Substitutions in a nanobody designed against an ANTAR domain-containing protein

The starting design is a nanobody modelled against an ANTAR domain-containing protein, with all three binding loops (CDR1 to CDR3) touching the target. Structures and the effects of substitutions alike are computed, not measured. Numbering runs sequentially along each chain, without an antibody scheme.

Target: MTADAGPQSVLIVSGNEKGADFIREILPKSEFYPVTAVGNAGEAKRILVQNVFDIVIVNTPLPDEFGTEFAIGLSDETYTGILLLVKSELFEQVVYAAEPYGILTASKPIPRQALYRIVKLSAATRRRLQRLERRNESLKEKMNEIRIVNRAKWILIRERGMDEEEAHRYIEKTAMDTRSARKEIAEEIIRTYGRERS

Starting nanobody: EVQLQASGGGLVQAGGSLRLSCAASRSISGFILLGWYRQAPGKQRELVASITSSGTTDYPDSVKGRFAISRDNAENTVYLQMNSLKPEDTAVYYCNTVDLKGRYFWGQGTQVTVSS

Co-folded model of the target and the binder:
């Protein structure tokens, strides 16, 4: 799917301005734009309330928390690609804590090409996860529609003497004639006969 | 959860030294990072020293060469040796631990005042 082919947005979370600048310099504007930097986890949480970023890079430690708990919380709520940058001495312990949540971790100091590659990997992982969730949501929506439509069919059979085939065609024809979804027609049938029964 | 008790602050002349201690209520060997922070009035809390479980230390440029962090796992205590103190070092000093999830735990502050 090429729908996500444009530049990827990046949020840099770093209490160190030099660190934020280094990360920004590695990210070509043709591939990563906009690139926004904030100084701590609190600011990051605030900006994420109203903004969606494709990738969040956390340059640990942060002034208000180390950064691992922020990253874990974000992974539970979004499909954002998350990268933790951690001093090499702490790398194994942080990976142990973060890896179960699908959070990529890189040790500092990190060569420019290595950082670029892991950011691209994080973006690719995000895209894969997001695609799978869209399929799952689509399946859940189809299952719910089937359930609601079937309930409406049983009402038509019980209340109007239709057989299943007649109820099916009635719903299909009504949806077509009103340019409405089958689910919308089924919901109207349920409301009509549900209210009368009260 | 861990309780941290910092001590050793006080008033000292510029150029002087102080040693801060931080006693933990349980083993410090389970934390990924131990540190000292300071906060001057109207300023953000800033890191001044950290030490990993393997003994690797880190310092910002403002205190590098003057401050030394150490740990005593047997006594569950973290120390900060502060030498060549300057009036700019005046702040409340807090010890800190970081668990595997990256959660910060703070001790009560101890006041350090460096007179010019």
């Amino acid at each position: 799917m090429t729908a996500d082919a444009g530049p990827q947005s990046v949020l840099i979370v770093s209490g160190n301005e030099k660190g934020a600048d280094f990360i920004r310099e590695i990210l070509p504007k043709s591939e990563f734009y906009p690139v926004t930097a904030v100084g701590n986890a609190g600011e990051a949480k605030r900006i994420l309330v109203q903004n969606v970023f494709d990738i969040v890079i956390v340059n640990t430690p942060l002034p208000d928390e180390f950064g691992t708990e922020f990253a874990i919380g974000l992974s539970d709520e979004t499909y954002t690609g998350i990268l933790l940058l951690v001093k090499s001495e702490l790398f194994e312990q942080v990976v142990y804590a973060a890896e179960p949540y699908g959070i990529l971790t890189a040790s500092k100091p990190i060569p420019r090409q290595a950082l670029y590659r892991i950011v691209k990997l994080s973006a690719a992982t995000r895209r894969r996860l997001q695609r799978l969730e869209r399929r799952n949501e689509s399946l859940k929506e189809k299952m719910n529609e089937i359930r609601i439509v079937n309930r409406a069919k049983w009402i038509l059979i019980r209340e109007r003497g239709m057989d299943e085939e007649e109820a099916h065609r009635y719903i299909e024809k009504t949806a077509m004639d009103t340019r409405s979804a089958r689910k919308e027609i089924a919901e109207e049938i349920i409301r009509t006969y549900g209210r009368e029964r009260s | 959860e861990v309780q941290l008790q910092a001590s050793g602050g006080g008033l000292v002349q510029a150029g002087g030294s102080l040693r801060l201690s931080c006693a933990a209520s349980r083993s410090i060997s389970g934390f990924i990072l131990l540190g000292w922070y300071r906060q001057a009035p109207g300023k953000q809390r800033e890191l001044v020293a950290s030490i990993t479980s393997s003994g690797t230390t880190d310092y910002p440029d403002s205190v590098k060469g003057r401050f030394a962090i150490s740990r005593d796992n047997a006594e569950n205590t973290v120390y900060l040796q502060m030498n060549s103190l300057k009036p700019e070092d005046t702040a409340v000093y807090y010890c800190n631990t970081v668990d595997l999830k990256g959660r910060y735990f703070w001790g009560q502050g101890t006041q350090v005042t460096v007179s010019s």

In CDR1, I32 rests against target Q93 and L33 against target L90. In CDR2, T52 and T56 meet target L90 and E89, while D58 forms a salt bridge with target K87. CDR3 lies along target residues L62 to E69, with V98 and Y104 against F66. Each candidate is made from, and compared with, the best design so far.

1. Y104E is predicted to boost binding greatly. The tyrosine lay against target D64, E65 and F66, hydrogen bonding to the backbone of L62 and E65. In a shifted pose, the glutamate bonds to target T68 and the backbone of F66 to T68, and framework residues Y37 and Q44 reach target E65 and N40. Backbone NH groups suit a carboxylate, which may outweigh the like charge of nearby E65. E104 is carried forward.

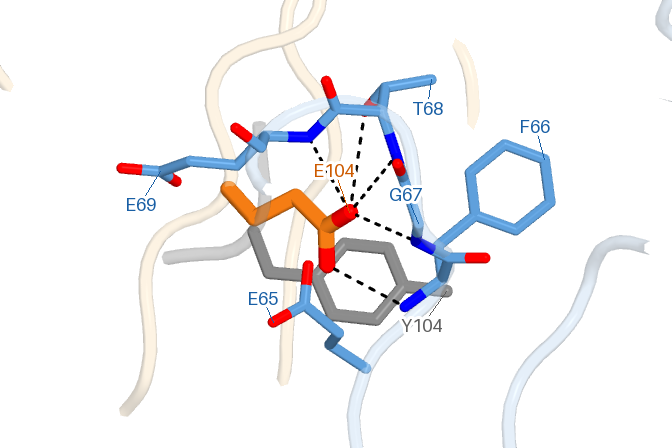
Y104E beside target E65 to E69, with the old binder laid onto the new pose, the old side chain gray, the new one orange and target residues blue. In every panel, a dashed line is a polar contact in that particular model; the text counts only contacts that most of the models share.

2. With S53Y+D58N, predicted binding is much weaker. The tyrosine leans on target Q93 without the serine's hydrogen bond, and the neutral asparagine cannot keep the salt bridge to target K87. Either loss could be responsible.

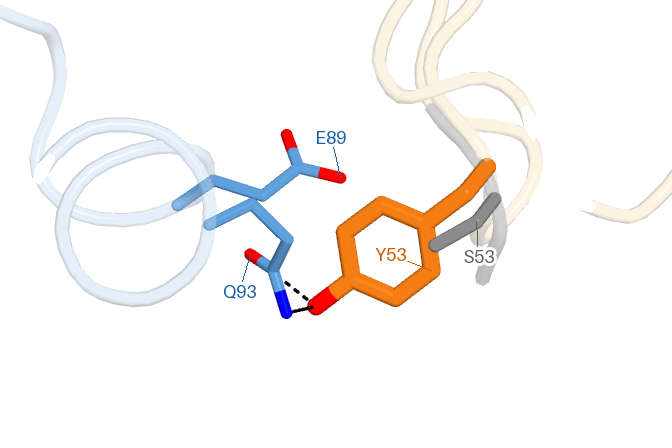
S53Y near target E89 and Q93.

3. L33I+K101W+G102L leaves predicted binding about the same. L102 gives up the glycine's backbone hydrogen bond with target E69 but reaches nonpolar V94, A97 and A98. I33 keeps target F66 and loses L90, while W101, like the lysine, only grazes the target. Gains and losses may cancel, and nothing is kept.

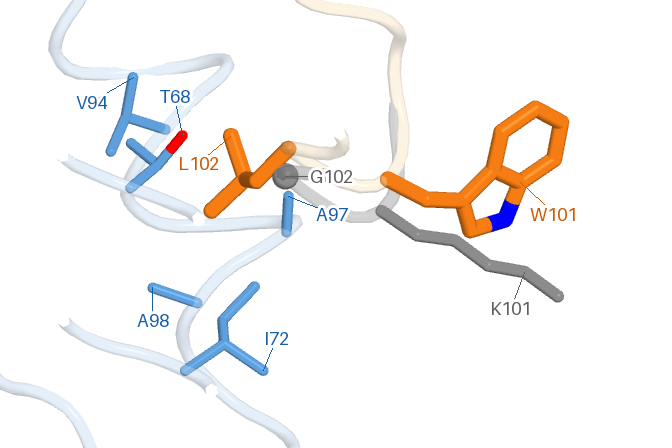
G102L and K101W near target T68, I72, V94, A97 and A98.

4. F31L+L100F+G102L comes out ahead in the prediction. L102 again trades the bond with target E69 for side-chain contacts, now with T68, I72, V94, A97 and A98, and the backbone of binder K101 bonds to target Y101. Positions 31 and 100 make little contact before or after. Covering the nonpolar patch plausibly helps, though no substitution is isolated. All three are carried forward.

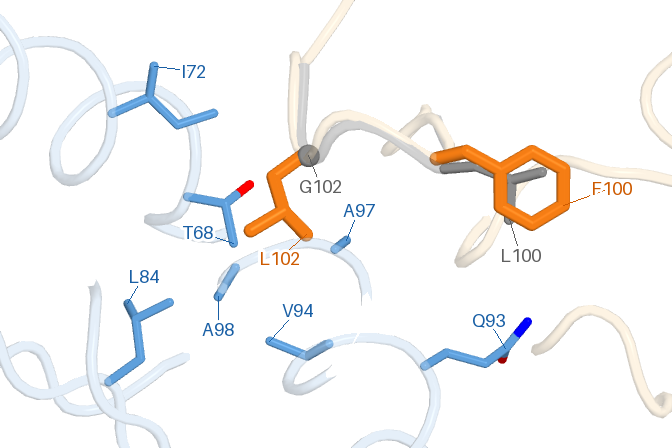
G102L and L100F near target T68, I72, V94, A97 and A98.

5. The calculation disfavors S53I. Isoleucine has no hydroxyl to bond with target Q93 and scarcely reaches it, and the bond from binder K101 to target Y101 also goes. This single substitution suggests that the serine's polar contact matters.

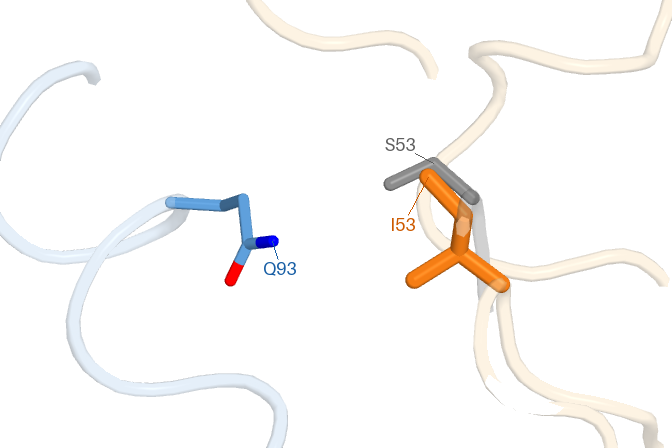
S53I beside target Q93.

6. S53L+T56I is predicted to diminish binding. I56 lies against target E89 as the threonine did, but L53 forfeits the hydrogen bond to target Q93, consistent with the previous candidate.

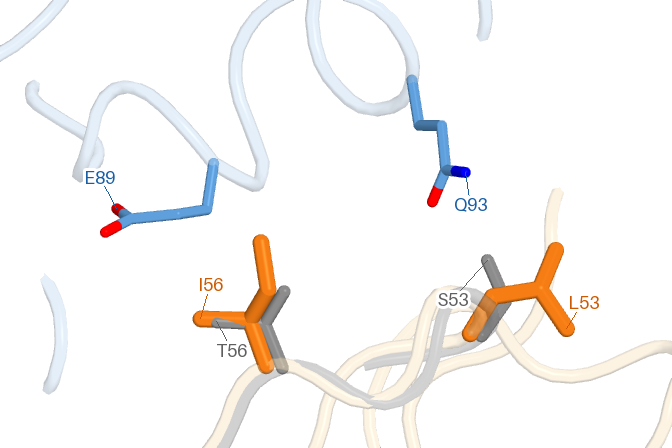
T56I and S53L beside target E89 and Q93.

7. L33W+S50K+E104F falls far behind in the prediction. No reliable pose emerges, so the new contacts are unknown. Phenylalanine cannot reproduce the glutamate's side-chain bonds to the target loop, but the bulkier tryptophan or the added lysine could also contribute.

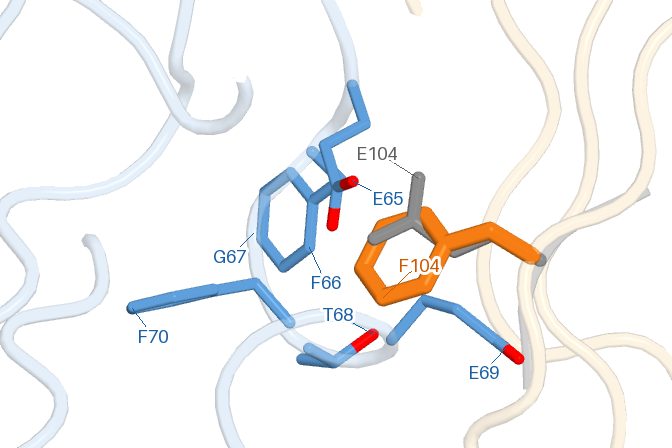
E104F near target E65 to F70, with the variant laid onto the earlier design's pose.

8. For L102N, predicted binding is far weaker, and the binder cannot be placed with confidence. The leucine sat among target I72, V94, A97 and A98. An amide there would probably shed water without finding hydrogen-bond partners, a cost that neither leucine nor glycine pays.

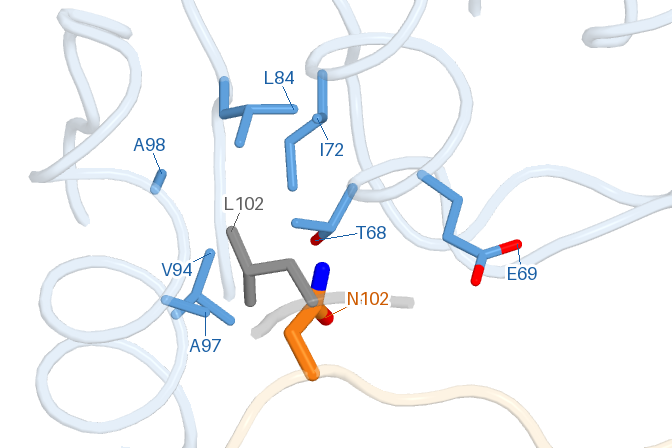
L102N near target T68, I72, V94, A97 and A98.

9. I32F+L102G+E104S is strongly disfavored by the calculation. F32 extends the isoleucine's contact with target Q93 to L90 and V94, but G102 leaves the nonpolar patch largely uncovered. S104 touches target E69 with none of the glutamate's hydrogen bonds, and binder V98 and W106 lose target F66 and E65. The short serine may fail to anchor CDR3, although its effect is not isolated.

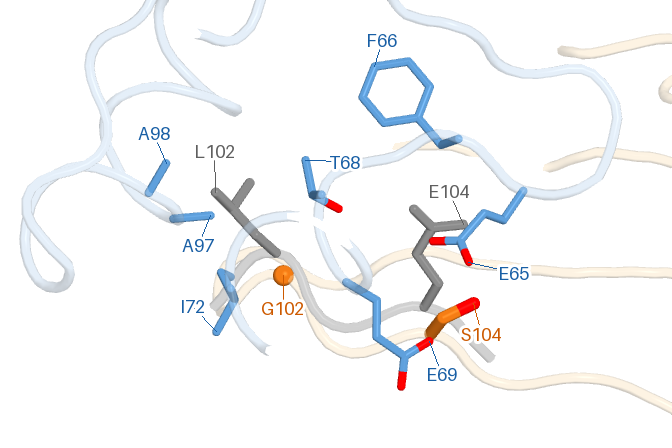
L102G and E104S near target F66, T68, E69, I72 and A97.

10. T52I+R103M+E104I is predicted to diminish binding sharply. The modelled placement is too uncertain to read. T52 had rested on target L90 and R103 was peripheral, so losing the hydrogen bonds of E104 is a likely, unproven cause.

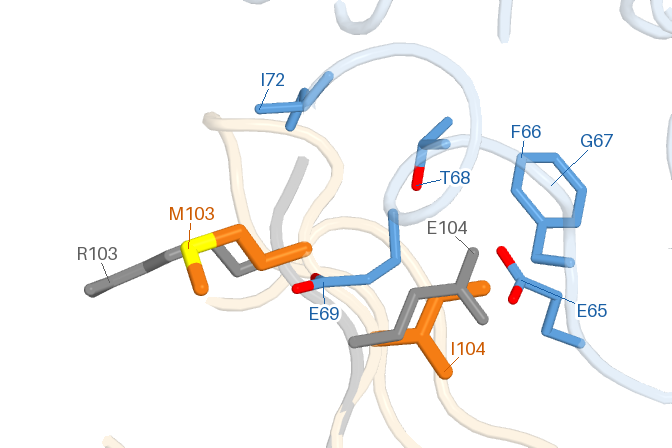
E104I and R103M near target E65 to E69 and I72, with the variant laid onto the earlier design's pose.

11. L33G comes out far behind in the prediction. The leucine touched both target F66 and L90, whereas glycine keeps no lasting contact. Binder S53 and E104 also lose their bonds to target Q93 and T68. New bonds from binder R45 and T56 to target D64 and E89 do not compensate, suggesting that position 33 needs nonpolar bulk.

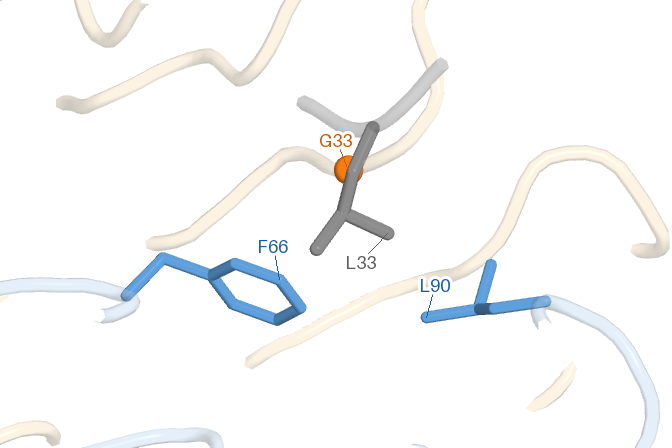
L33G beside target F66 and L90.

12. Predicted binding is much weaker with I32T+L102F+E104G, and no dependable pose is found. The candidate alters the contact with target Q93, puts a larger group at the nonpolar patch and removes the carboxylate from the target loop. These effects cannot be separated.

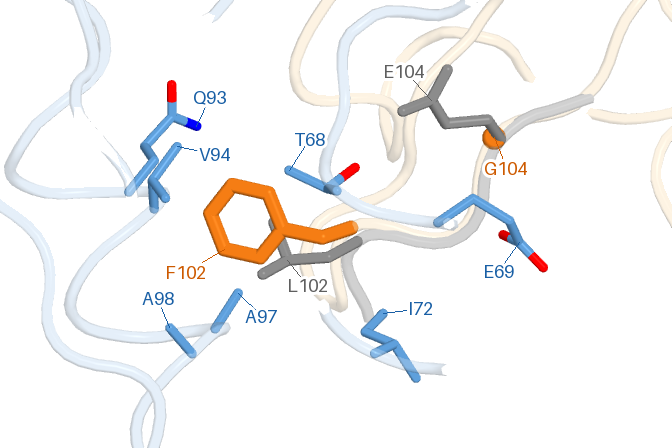
L102F and E104G near target T68, E69, I72, V94 and A97, with the variant laid onto the earlier design's pose.

13. The calculation strongly disfavors F100L+L102G+E104Y. Its pose is unresolved, leaving no contacts to compare. The substitutions restore the starting CDR3, giving up both the leucine on the nonpolar patch and the glutamate on the target loop, and the result agrees with the earlier preference for E104 over tyrosine.

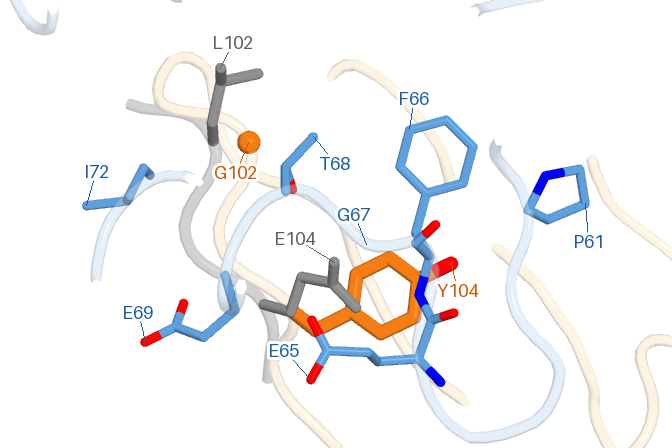
E104Y and L102G near target P61, E65 to E69 and I72, with the variant laid onto the earlier design's pose.

14. L33F+L102G is predicted to boost binding. F33 keeps target F66 and exchanges L90 for P61, both ring-bearing partners that suit an aromatic side chain. G102 gives up the nonpolar patch but regains its backbone bond with target E69. Binder R45 and T56 gain bonds to target D64 and E89, but they did so with L33G too, so these explain little alone. Neither substitution can take sole credit, and both are carried forward.

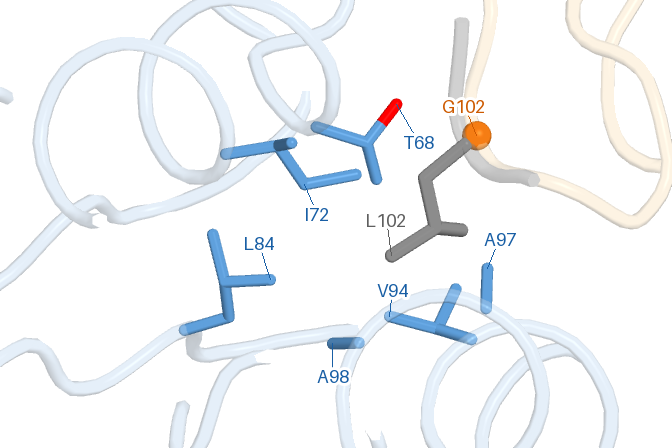
L102G near target T68, I72, V94, A97 and A98.

15. G30R+T56Y lands far behind in the prediction. The arginine finds no stable partner, where glycine had brushed target Q93. The tyrosine loses the threonine's hydrogen bond to target E89, perhaps because its hydroxyl sits too far out. Binder T52 and R45 also lose their contacts with target E89 and D64.

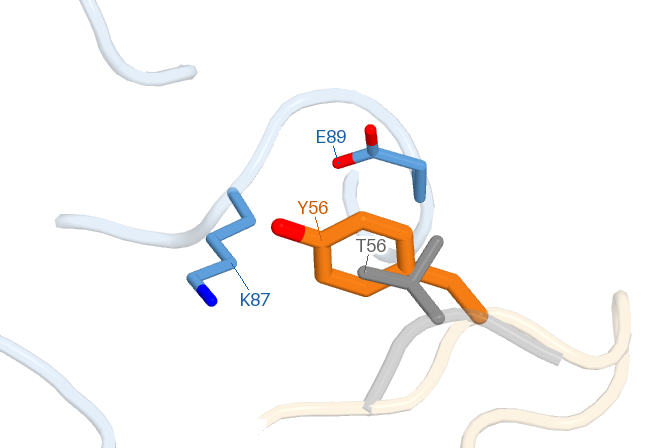
T56Y near target K87 and E89.

16. With G30R+I32F+D99A, predicted binding is weaker. F32 adds target F66 and V94 to the isoleucine's partners, L90 and Q93, while R30 and A99 stay clear of the target. However, binder S53 and G102 lose their bonds to target Q93 and E69. The larger ring may displace them, or the other substitutions may reshape the loops.

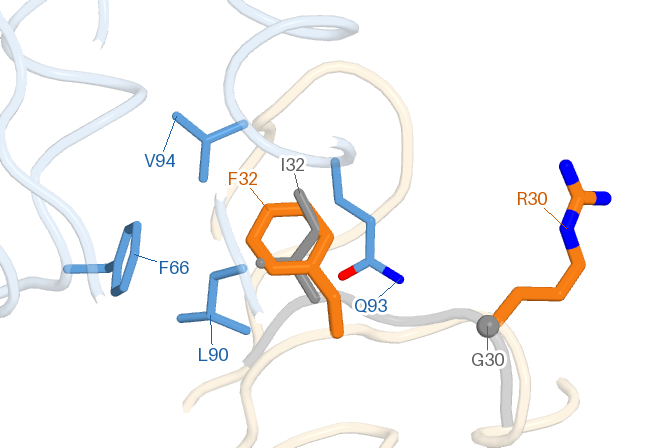
I32F and G30R near target F66, L90, Q93 and V94.

17. S53A+T56A is disfavored by the calculation. Removing the hydroxyls removes their hydrogen bonds to target Q93 and E89, and binder T52 slips away from E89. Since alanine adds no bulk, the loss points to polar chemistry rather than crowding.

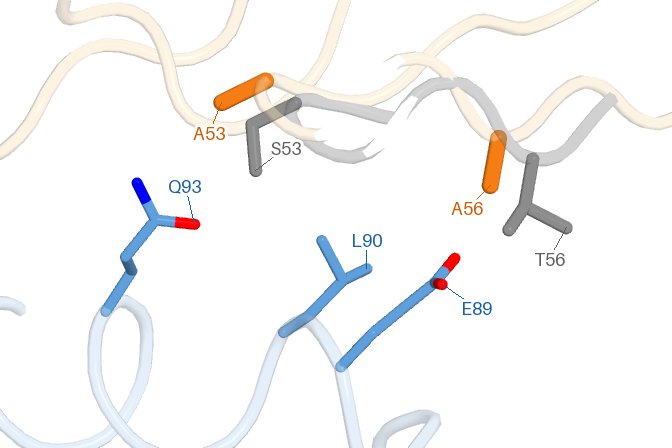
S53A and T56A near target E89, L90 and Q93.

The best design overall is candidate 14, which differs from the start by F31L+L33F+L100F+Y104E. Its predicted binding is far stronger than the starting design's, and its interface is modelled with confidence.

Final nanobody: EVQLQASGGGLVQAGGSLRLSCAASRSISGLIFLGWYRQAPGKQRELVASITSSGTTDYPDSVKGRFAISRDNAENTVYLQMNSLKPEDTAVYYCNTVDFKGREFWGQGTQVTVSS

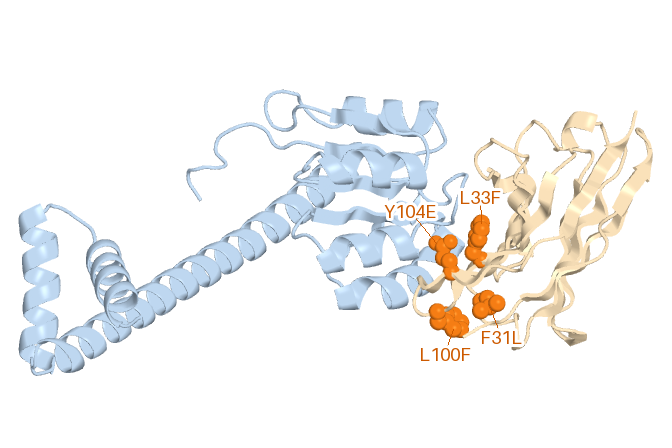
The final complex, with the target pale blue, the binder pale orange and side chains that differ from the start as orange spheres.

Against this target, the predictions favor glutamate at binder position 104, bonded to the backbone around target F66 and G67. They favor a sizeable nonpolar side chain at 33, where phenylalanine meets target P61 and F66, supported by binder V98 on F66 and I32 on target L90 and Q93. Position 102 can be glycine, bonding through its backbone to target E69, or leucine, covering the nonpolar patch. Framework residues Y37, R45, L47 and W106 line the target loop from P61 to E65. In CDR2, the predictions favor the hydroxyl of S53 toward target Q93 and, less certainly, T56 toward E89 and the charge of D58 toward K87. They argue against glycine at 33, asparagine at 102, nonpolar replacements at 53 and, wherever it is tried, giving up the glutamate at 104.